Changing a nanobody against a bacterial deaminase domain

The target is a bacterial CMP/dCMP-type deaminase domain-containing protein: MMPTLNQFSVMLPSWIEKQVDFDATYSSDSQKLQLAIDLSGWNVDNESGGPFGAAVFDDGSGQLIAVGVNRAVPELCSTAHAEIMAVSLAQKRLQLYRLDLARDRRFILASSAQPCSMCFGALLWSGISRLIYGADRDQVMRIGGFEEGPLPENWQAECEKRRILVEEPFLQKEACEVLKRYNLKNGIVY

The starting binder is a nanobody, numbered sequentially along its chain, as is the target: DVQLVESGGGLVQAGGSLRLSCAASGFTFSDAPMYWGRQAPGKGREWVSGIYPEGDVTAYASSVKGRFTISRDNAKNTLYLQMNNLKPEDTALYYCVKAAYIGGIWTGANNPYNYWGQGTQVTVSS

This is the structural model for those sequences.
């Protein structure tokens, strides 16, 4: 009989420290989203999880706050999606359980792909003010075969009710190239 | 009736090069991802390389990356594998593989529903 655990942890891959300059500033949305896409590609190339990357930035300054990549299989934790990793690490770094409690600051989440139903739900409680993303739901499903779960018909309006602005997707070709590379490499679909 | 006919195998000394070809018919070649797979004596099948229909996205097994180059000519319905700096451990029967389209998704390299050719033998002597 396995003992009851009273804690768990999930860790970013060790290559993050070498690949990511946490002192860098990302002034444009393209720079921010490109980092999320690069994270997804590096995760595939290092075989450290699924083809998804995310990052949280201070929207005004462009300061990088935290990053995330998919860790579901390597960490045996189905909730370890890139968006959840990035938001959770940002909250721990800033010592806030909601990012909108930081007065005079607003935070943007960049994700290589449209959030699945789980990450959409997490976003609603995150305190993120703005979402940018690359591959849309249909691209993720058609290229990678990933289950995205149910979403409200107008999930963007649900975000806007909570003062979360969802931008139109961009850099979709770049994001999809990572999904295609993962598929060619026999990536695990979870 | 998918047909995949490999050629270009042979005996080569270590450090040498070979170029494999695969003539494909019975399907719209330009729509499908294609792969090279191989099987060494007494071992299971392993993927070697893959290429998306447009030729813009490629992937390689770590054991061959930097030495092998996959390409395709959609006008000629032909898949290629350029193998450089060959090693004795590259000795295997090399297969041309077509992805299957299942549930609206193209299958990955090792999916059991993929279509495999008869293979061409590559033997690398030390």
């Amino acid at each position: 009989m396995m003992p009851t655990l009273n804690q768990f942890s999930v860790m970013l891959p060790s290559w993050i420290e070498k690949q990511v300059d946490f002192d860098a500033t990302y002034s444009s949305d393209s720079q921010k989203l490109q980092l999320a896409i690069d994270l997804s590609g590096w995760n595939v190339d290092n075989e450290s999880g699924g083809p998804f990357g995310a990052a949280v930035f201070d929207d005004g300054s462009g300061q990088l706050i935290a990053v995330g990549v998919n860790r579901a299989v390597p960490e045996l934790c189905s909730t370890a999606h890139a968006e959840i990793m990035a938001v959770s690490l940002a909250q721990k770094r800033l010592q806030l359980y909601r990012l909108d409690l930081a007065r005079d600051r607003r935070f943007i989440l960049a994700s290589s792909a449209q959030p699945c139903s789980m990450c959409f739900g997490a976003l609603l409680w995150s305190g993120i003010s703005r979402l940018i993303y690359g591959a849309d739901r249909d691209q993720v499903m058609r290229i990678g075969g990933f289950e995205e779960g149910p979403l409200p018909e107008n999930w963007q309006a649900e975000c806007e009710k909570r003062r979360i602005l969802v931008e139109e997707p961009f850099l979709q070709k770049e994001a999809c190239e990572v999904l295609k590379r993962y598929n060619l490499k026999n990536g695990i679909v979870y | 009736d998918v047909q995949l006919v490999e050629s270009g195998g042979g005996l080569v000394q270590a450090g040498g090069s070979l170029r494999l070809s695969c003539a494909a018919s019975g399907f719209t070649f330009s729509d499908a991802p294609m792969y090279w797979g191989r099987q060494a004596p007494g071992k299971g099948r392993e993927w070697v390389s893959g290429i998306y229909p447009e030729g813009d996205v490629t992937a390689y097994a770590s054991s061959v990356k930097g030495r092998f180059t996959i390409s395709r000519d959609n006008a000629k319905n032909t898949l290629y594998l350029q193998m450089n700096n060959l090693k004795p451990e590259d000795t295997a029967l090399y297969y041309c593989v077509k992805a299957a389209y299942i549930g609206g998704i193209w299958t990955g390299a090792n999916n059991p529903y993929n279509y495999w050719g008869q293979g061409t033998q590559v033997t690398v002597s030390s």

All structures and binding outcomes here come from computation, not from experiment.

Problem: The binder's Thr58, in CDR2, lightly brushes the target's Arg181 and Leu184. What follows from changing Thr58 to Gly?

Solution: The change is predicted to weaken binding, so the starting sequence remains the working design. Gly58 makes the same faint contacts, which leaves the loss unexplained, though glycine may loosen the backbone.

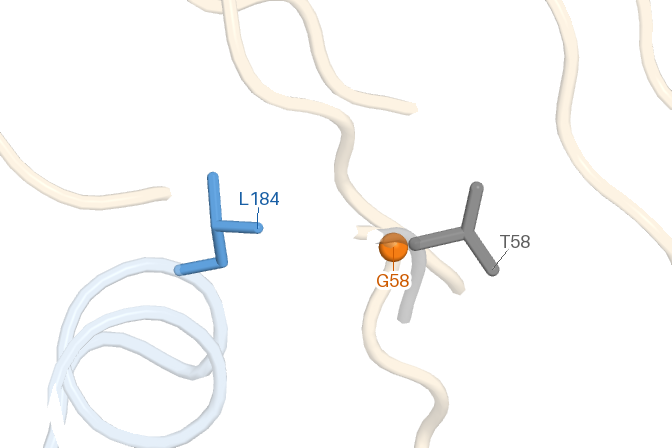
Thr58 to Gly beside the target's Leu184, with the old side chain gray, the new one orange and target residues blue. The close-ups each come from a single predicted structure, whose polar contacts are dashed; some don't hold up in repeat predictions, and the text doesn't count them.

Problem: The binder's Val57, also in CDR2, rests against the target's helical residues Glu177, Lys180 and Arg181. How does Val57 to Ile fare?

Solution: This is a predicted loss and is dropped. The model cannot place the binder reliably, so the new contacts are unknown. There may be too little room for an extra carbon.

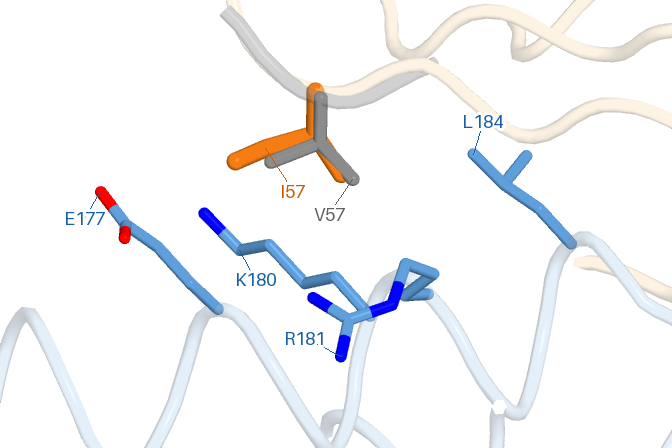
Val57 to Ile with the target's Glu177, Lys180, Arg181 and Leu184.

Problem: In CDR1, the binder's Tyr35 lies against the target's Leu184, which Thr58 grazes along with Arg181. What do Tyr35 to Pro and Thr58 to Gly do together?

Solution: The design is less likely to bind, by the model, and is set aside. Pro35 has no consistent target contact, while Gly58 keeps its faint ones. Losing the ring against leucine may hurt, but Gly58 is unfavorable alone, so proline's share is unclear.

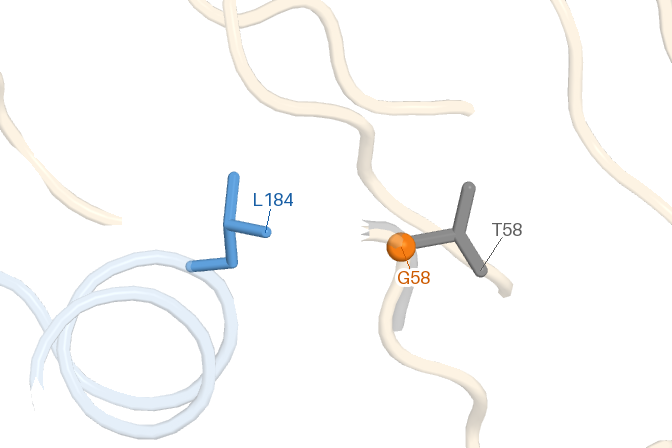
Thr58 to Gly near the target's Leu184.

Problem: In CDR3, the backbone of the binder's Ala109 hydrogen-bonds to Asn186, in a target loop. What is the effect of Ala109 to Asn?

Solution: It brings a predicted gain, and Asn109 enters the working design. The residue now hydrogen-bonds to the backbone of the target's Leu184 instead. Its amide probably helps by reaching a backbone group near the helix end, where alanine's methyl cannot form such a bond.

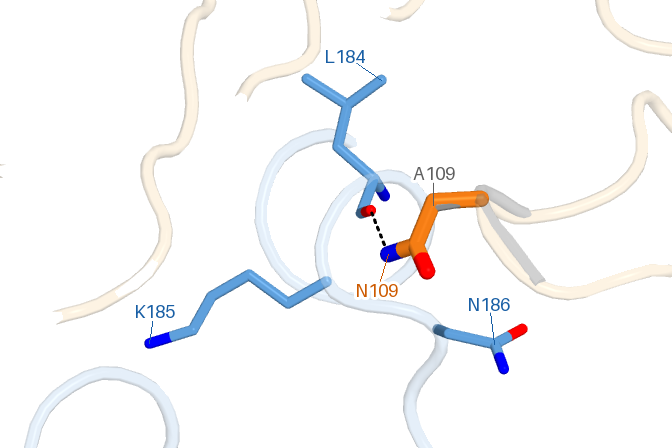
Ala109 to Asn with the target's Leu184, Lys185 and Asn186.

Problem: The binder's Ile105, in CDR3, leans on the target's Arg142 and Gly145. What happens with Ile105 to Asn?

Solution: The predicted loss is large, and isoleucine stays. Asn105 touches Gly145 but not Arg142, while the binder's Val57 picks up contact with the target's Leu184. Glycine leaves the target's backbone exposed, and a nonpolar group may cover it better than an amide that must shed water.

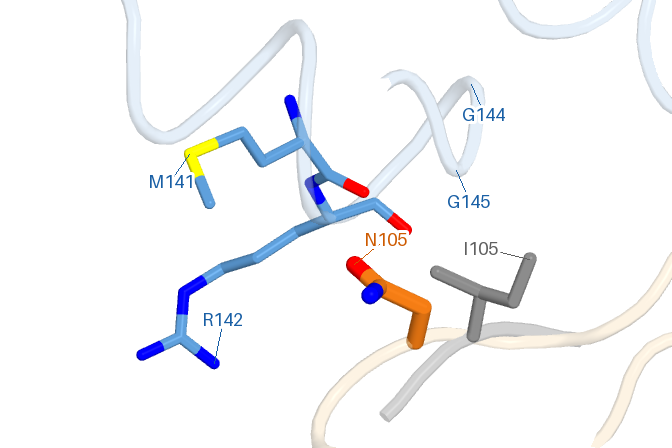
Ile105 to Asn with the target's Met141, Arg142, Gly144 and Gly145.

Problem: The binder's Thr107, in CDR3, only just reaches the target's Asn183. How does the design respond to Thr107 to Leu?

Solution: Binding is predicted to weaken, so the change is discarded. Leu107 finds no lasting target contact. So little is lost at the interface that the cause may lie in the loop's own shape.

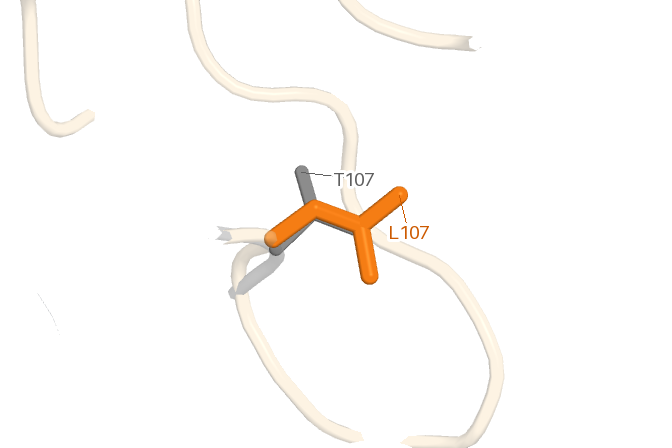
Thr107 to Leu, with no target residue close enough to be drawn.

Problem: The binder's Asp56, in CDR2, forms a salt bridge with the target's Lys180 but sits near the like-charged Glu177. Ile105 contacts the target's Arg142 and Gly145. What comes of Asp56 to Gly with Ile105 to Leu?

Solution: The pair gives a predicted loss, and neither change is kept. Leu105 preserves isoleucine's contacts, whereas Gly56 has no stable hold on the target. The salt bridge may be worth more than relief from repulsion, although leucine could also contribute.

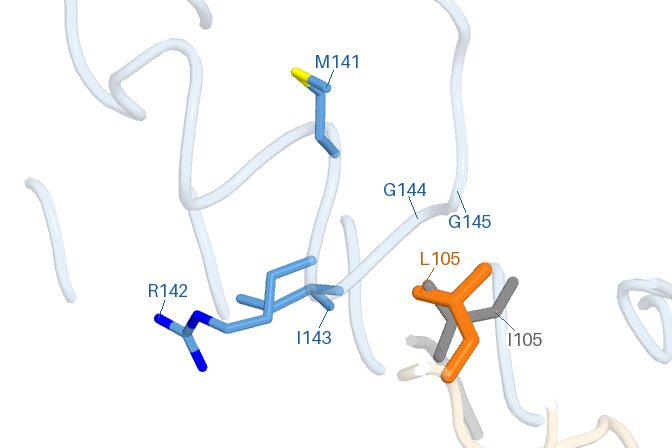
Ile105 to Leu with the target's Met141 through Gly145.

Problem: The binder's Tyr52, in CDR2, sits against the target's Lys180 and Leu184. What does Tyr52 to Trp do?

Solution: Tryptophan is predicted to strengthen binding and joins Asn109 in the working design. Trp52 keeps those contacts and also reaches the target's Ile143 and Asn183. Its broader ring probably buries more nonpolar surface, spanning helical residues that are far apart in sequence.

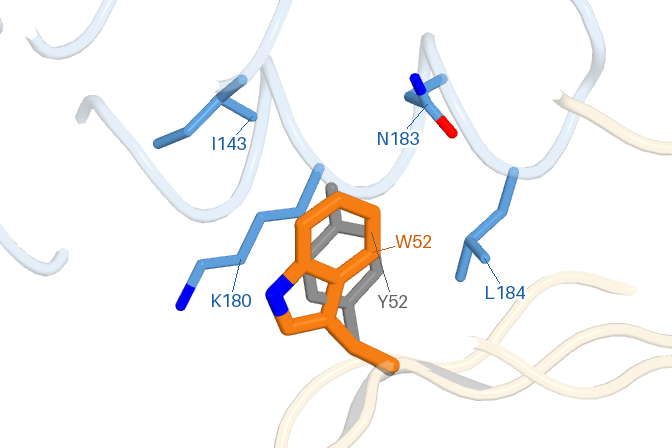
Tyr52 to Trp with the target's Ile143, Lys180, Asn183 and Leu184.

Problem: In CDR2, the binder's Gly50 skims the target's Leu184, and Thr58 skims Arg181 and Leu184. What results from Gly50 to Arg with Thr58 to Ile?

Solution: The design is far less likely to bind, by the model, and is abandoned. No dependable binding arrangement emerges. Arginine could crowd Leu184 and bring positive charge to an already basic surface, but its effect cannot be separated from isoleucine's.

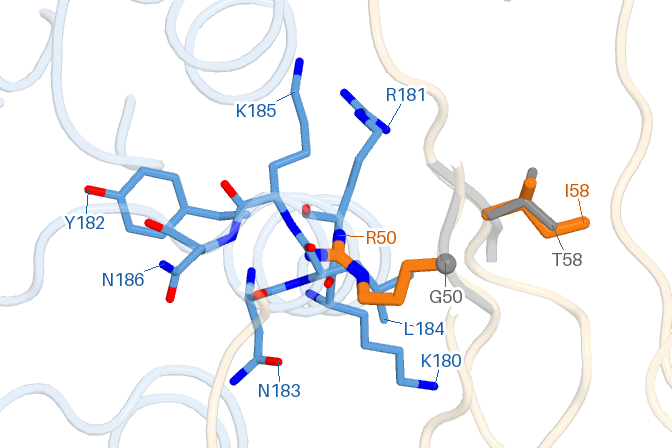
Gly50 to Arg and Thr58 to Ile, laid onto the earlier design's pose, with the target's Lys180 through Asn186.

Problem: The binder's Trp52 covers the target's Ile143, Lys180, Asn183 and Leu184. What is expected from Trp52 to Arg?

Solution: A large predicted loss leaves tryptophan in place. The modelled complex is too uncertain to assign contacts. Arginine lacks the broad aromatic face and would put positive charge near Lys180, both plausible costs.

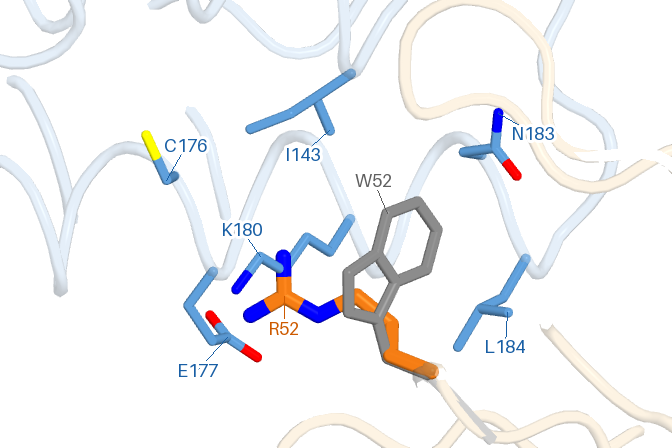
Trp52 to Arg, laid onto the earlier design's pose, with target residues including Ile143, Lys180, Asn183 and Leu184.

Problem: The binder's Pro33, in CDR1, makes glancing contact with the target's Leu184. How does Pro33 to Arg turn out?

Solution: It is predicted to weaken binding sharply and is not kept. Arg33 presses against the target's Asn183 and hydrogen-bonds to it, and the binder's Asn109 gains contact with the target's Asn186. However, the backbone hydrogen bond from the binder's Trp106 to Asn183 disappears. Arginine may displace a more valuable interaction, and proline's rigidity is lost too.

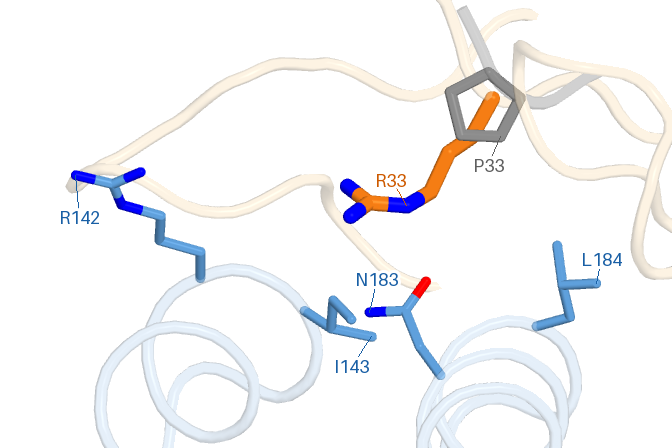
Pro33 to Arg with the target's Arg142, Ile143, Asn183 and Leu184.

Problem: In the working design, the binder's Ile105 now rests on the target's Gly144 and Gly145. What about Ile105 to Gln?

Solution: The outcome is a predicted loss, so the working design stands. Gln105 retains only the Gly145 contact. As with asparagine, a polar amide seems poorly suited to covering this patch.

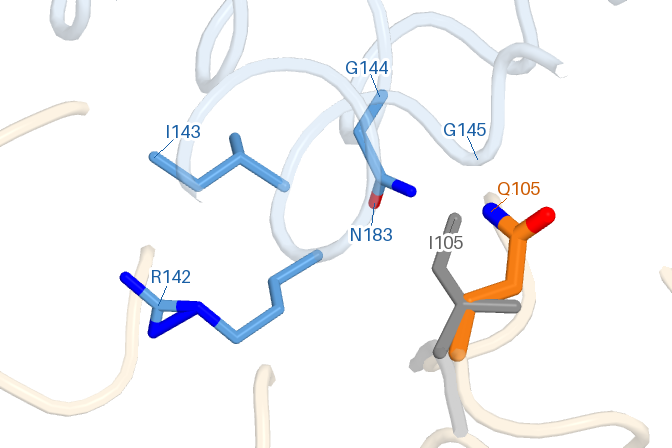
Ile105 to Gln with the target's Arg142 through Gly145 and Asn183.

Problem: The binder's Val57 contacts the target's Glu177, Lys180 and Arg181, while Ile105 contacts Gly144 and Gly145. What do Val57 to Ala and Ile105 to Val do together?

Solution: The design is more likely to bind, by the model, and both changes pass into the working design. Ala57 touches only Lys180 and Val105 only Gly145, while the binder's Asp56 now also nestles against Lys180. Smaller nonpolar side chains may let the loops settle more comfortably, but neither change can be credited alone.

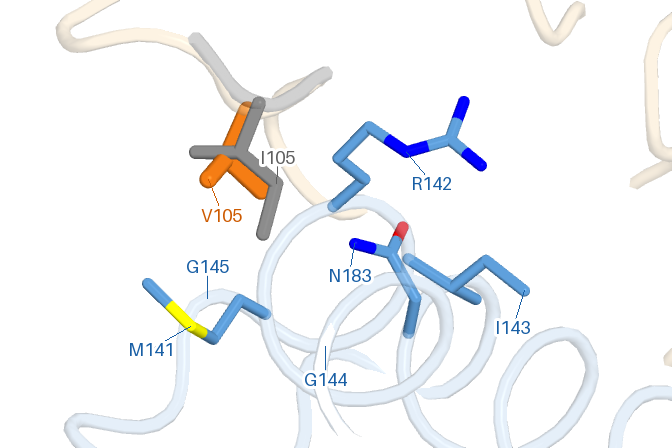
Ile105 to Val with the target's Met141 through Gly145 and Asn183.

Problem: The binder's Trp52 lies across the target's Ile143, Lys180, Asn183 and Leu184, and Thr107 grazes Asn183. What follows from Trp52 to Gln with Thr107 to Leu?

Solution: Predicted binding weakens greatly, and both changes are dropped. The binder's placement becomes uncertain. Glutamine probably cannot replace the ring's nonpolar coverage, though Leu107, unfavorable by itself earlier, may share the cost.

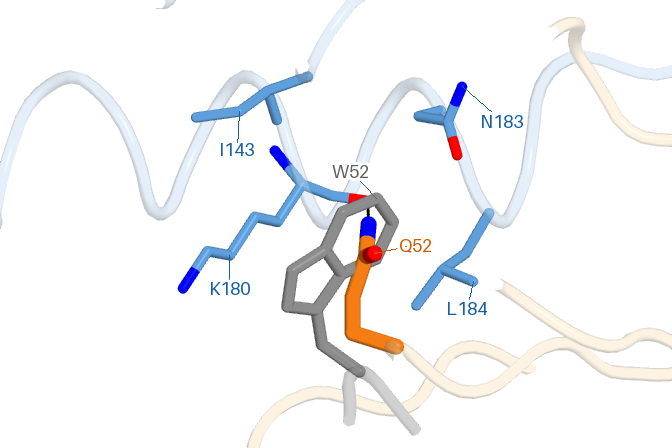
Trp52 to Gln with the target's Ile143, Lys180, Asn183 and Leu184.

Problem: The binder's Thr107 still has only marginal contact with the target's Asn183. What is the effect of Thr107 to Trp?

Solution: Threonine stays, because tryptophan gives a large predicted loss. Trp107 makes the same marginal contact, so the interface offers no explanation. Given the leucine result, bulky nonpolar groups here may disturb CDR3.

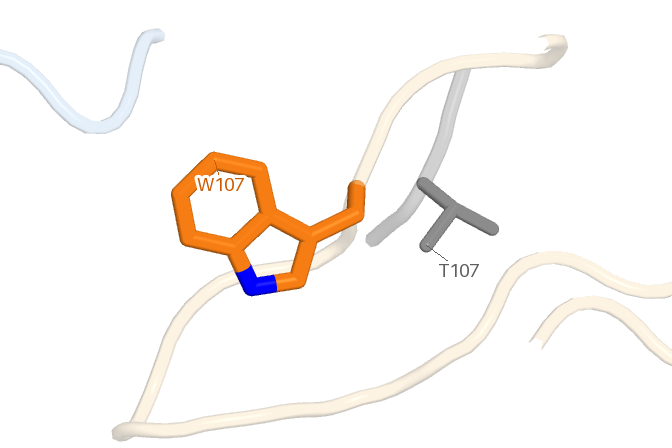
Thr107 to Trp, with no target residue near enough to be drawn.

Problem: The binder's Ala57 touches the target's Lys180, and Asn109 hydrogen-bonds to the backbone of the target's Leu184. How do Ala57 to Val and Asn109 to Pro fare?

Solution: Together they are predicted to weaken binding and are not adopted. Val57 reaches the target's Glu177, Lys180, Arg181 and Leu184, and Pro109 lies against Leu184, Lys185 and Asn186. Yet the hydrogen bond is gone, as is the close packing of the binder's Asp56 against Lys180. Broader contact apparently fails to compensate, though either change could be responsible.

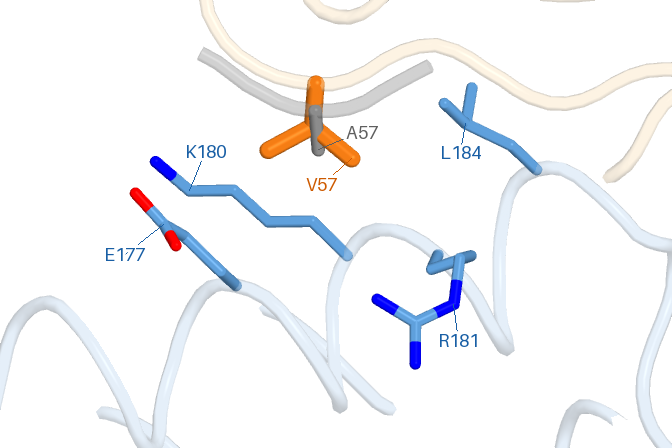
Ala57 to Val with the target's Glu177, Lys180, Arg181 and Leu184.

Problem: The binder's Tyr35 rests on the target's Leu184, and Asp56 sits against the target's Lys180 in a salt bridge. What happens with Tyr35 to Gln and Asp56 to Lys?

Solution: The design is much less likely to bind, by the model, so the working design is retained. No trustworthy complex is predicted. Glutamine removes an aromatic partner for leucine, and lysine would turn attraction to Lys180 into repulsion. Either or both could explain the loss.

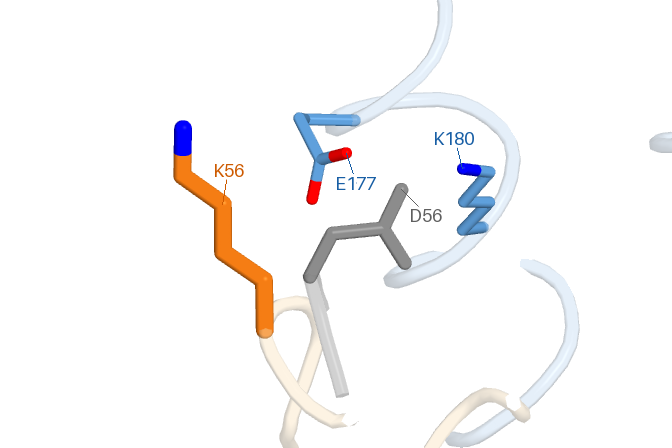
Asp56 to Lys with the target's Glu177 and Lys180.

The best design carries Tyr52 to Trp, Val57 to Ala, Ile105 to Val and Ala109 to Asn. It has a confidently modelled interface and a large predicted gain over the start.

Its sequence is: DVQLVESGGGLVQAGGSLRLSCAASGFTFSDAPMYWGRQAPGKGREWVSGIWPEGDATAYASSVKGRFTISRDNAKNTLYLQMNNLKPEDTALYYCVKAAYIGGVWTGNNNPYNYWGQGTQVTVSS

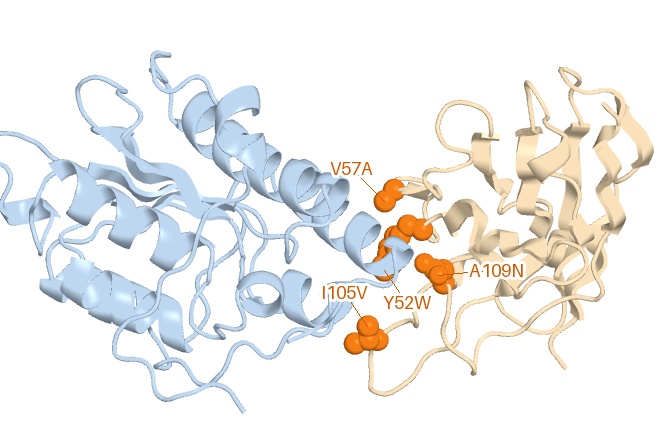
The whole final complex, with the target pale blue, the binder pale orange and side chains that differ from the start as orange spheres.

The predictions favor nonpolar coverage around the target's Leu184. The clearest support is for tryptophan at binder position 52, which also reaches the target's Ile143, Lys180 and Asn183. The binder's Tyr35 and Ala59 meet Leu184 too, and its Ala59 and framework Trp47 lie against the target's Lys185, though none of these is tested alone.

Around that core, the model favors an acidic binder residue at 56 for the target's Lys180, and small nonpolar residues at 57 and 105, with Ala and Val supported as a pair. It also favors hydrogen bonds from the binder's Asn109 to the target's Leu184 backbone and from the binder's Trp106 backbone to the target's Asn183.

In the binder, the predictions argue against arginine at 33 or 52, isoleucine at 57, glycine at 58, amides at 105 and bulky nonpolar groups at 107. Arginine at 50 and lysine at 56 are suspect, but appear only alongside other changes. On this target, added contacts do not reliably bring a predicted gain when an existing hydrogen bond is lost.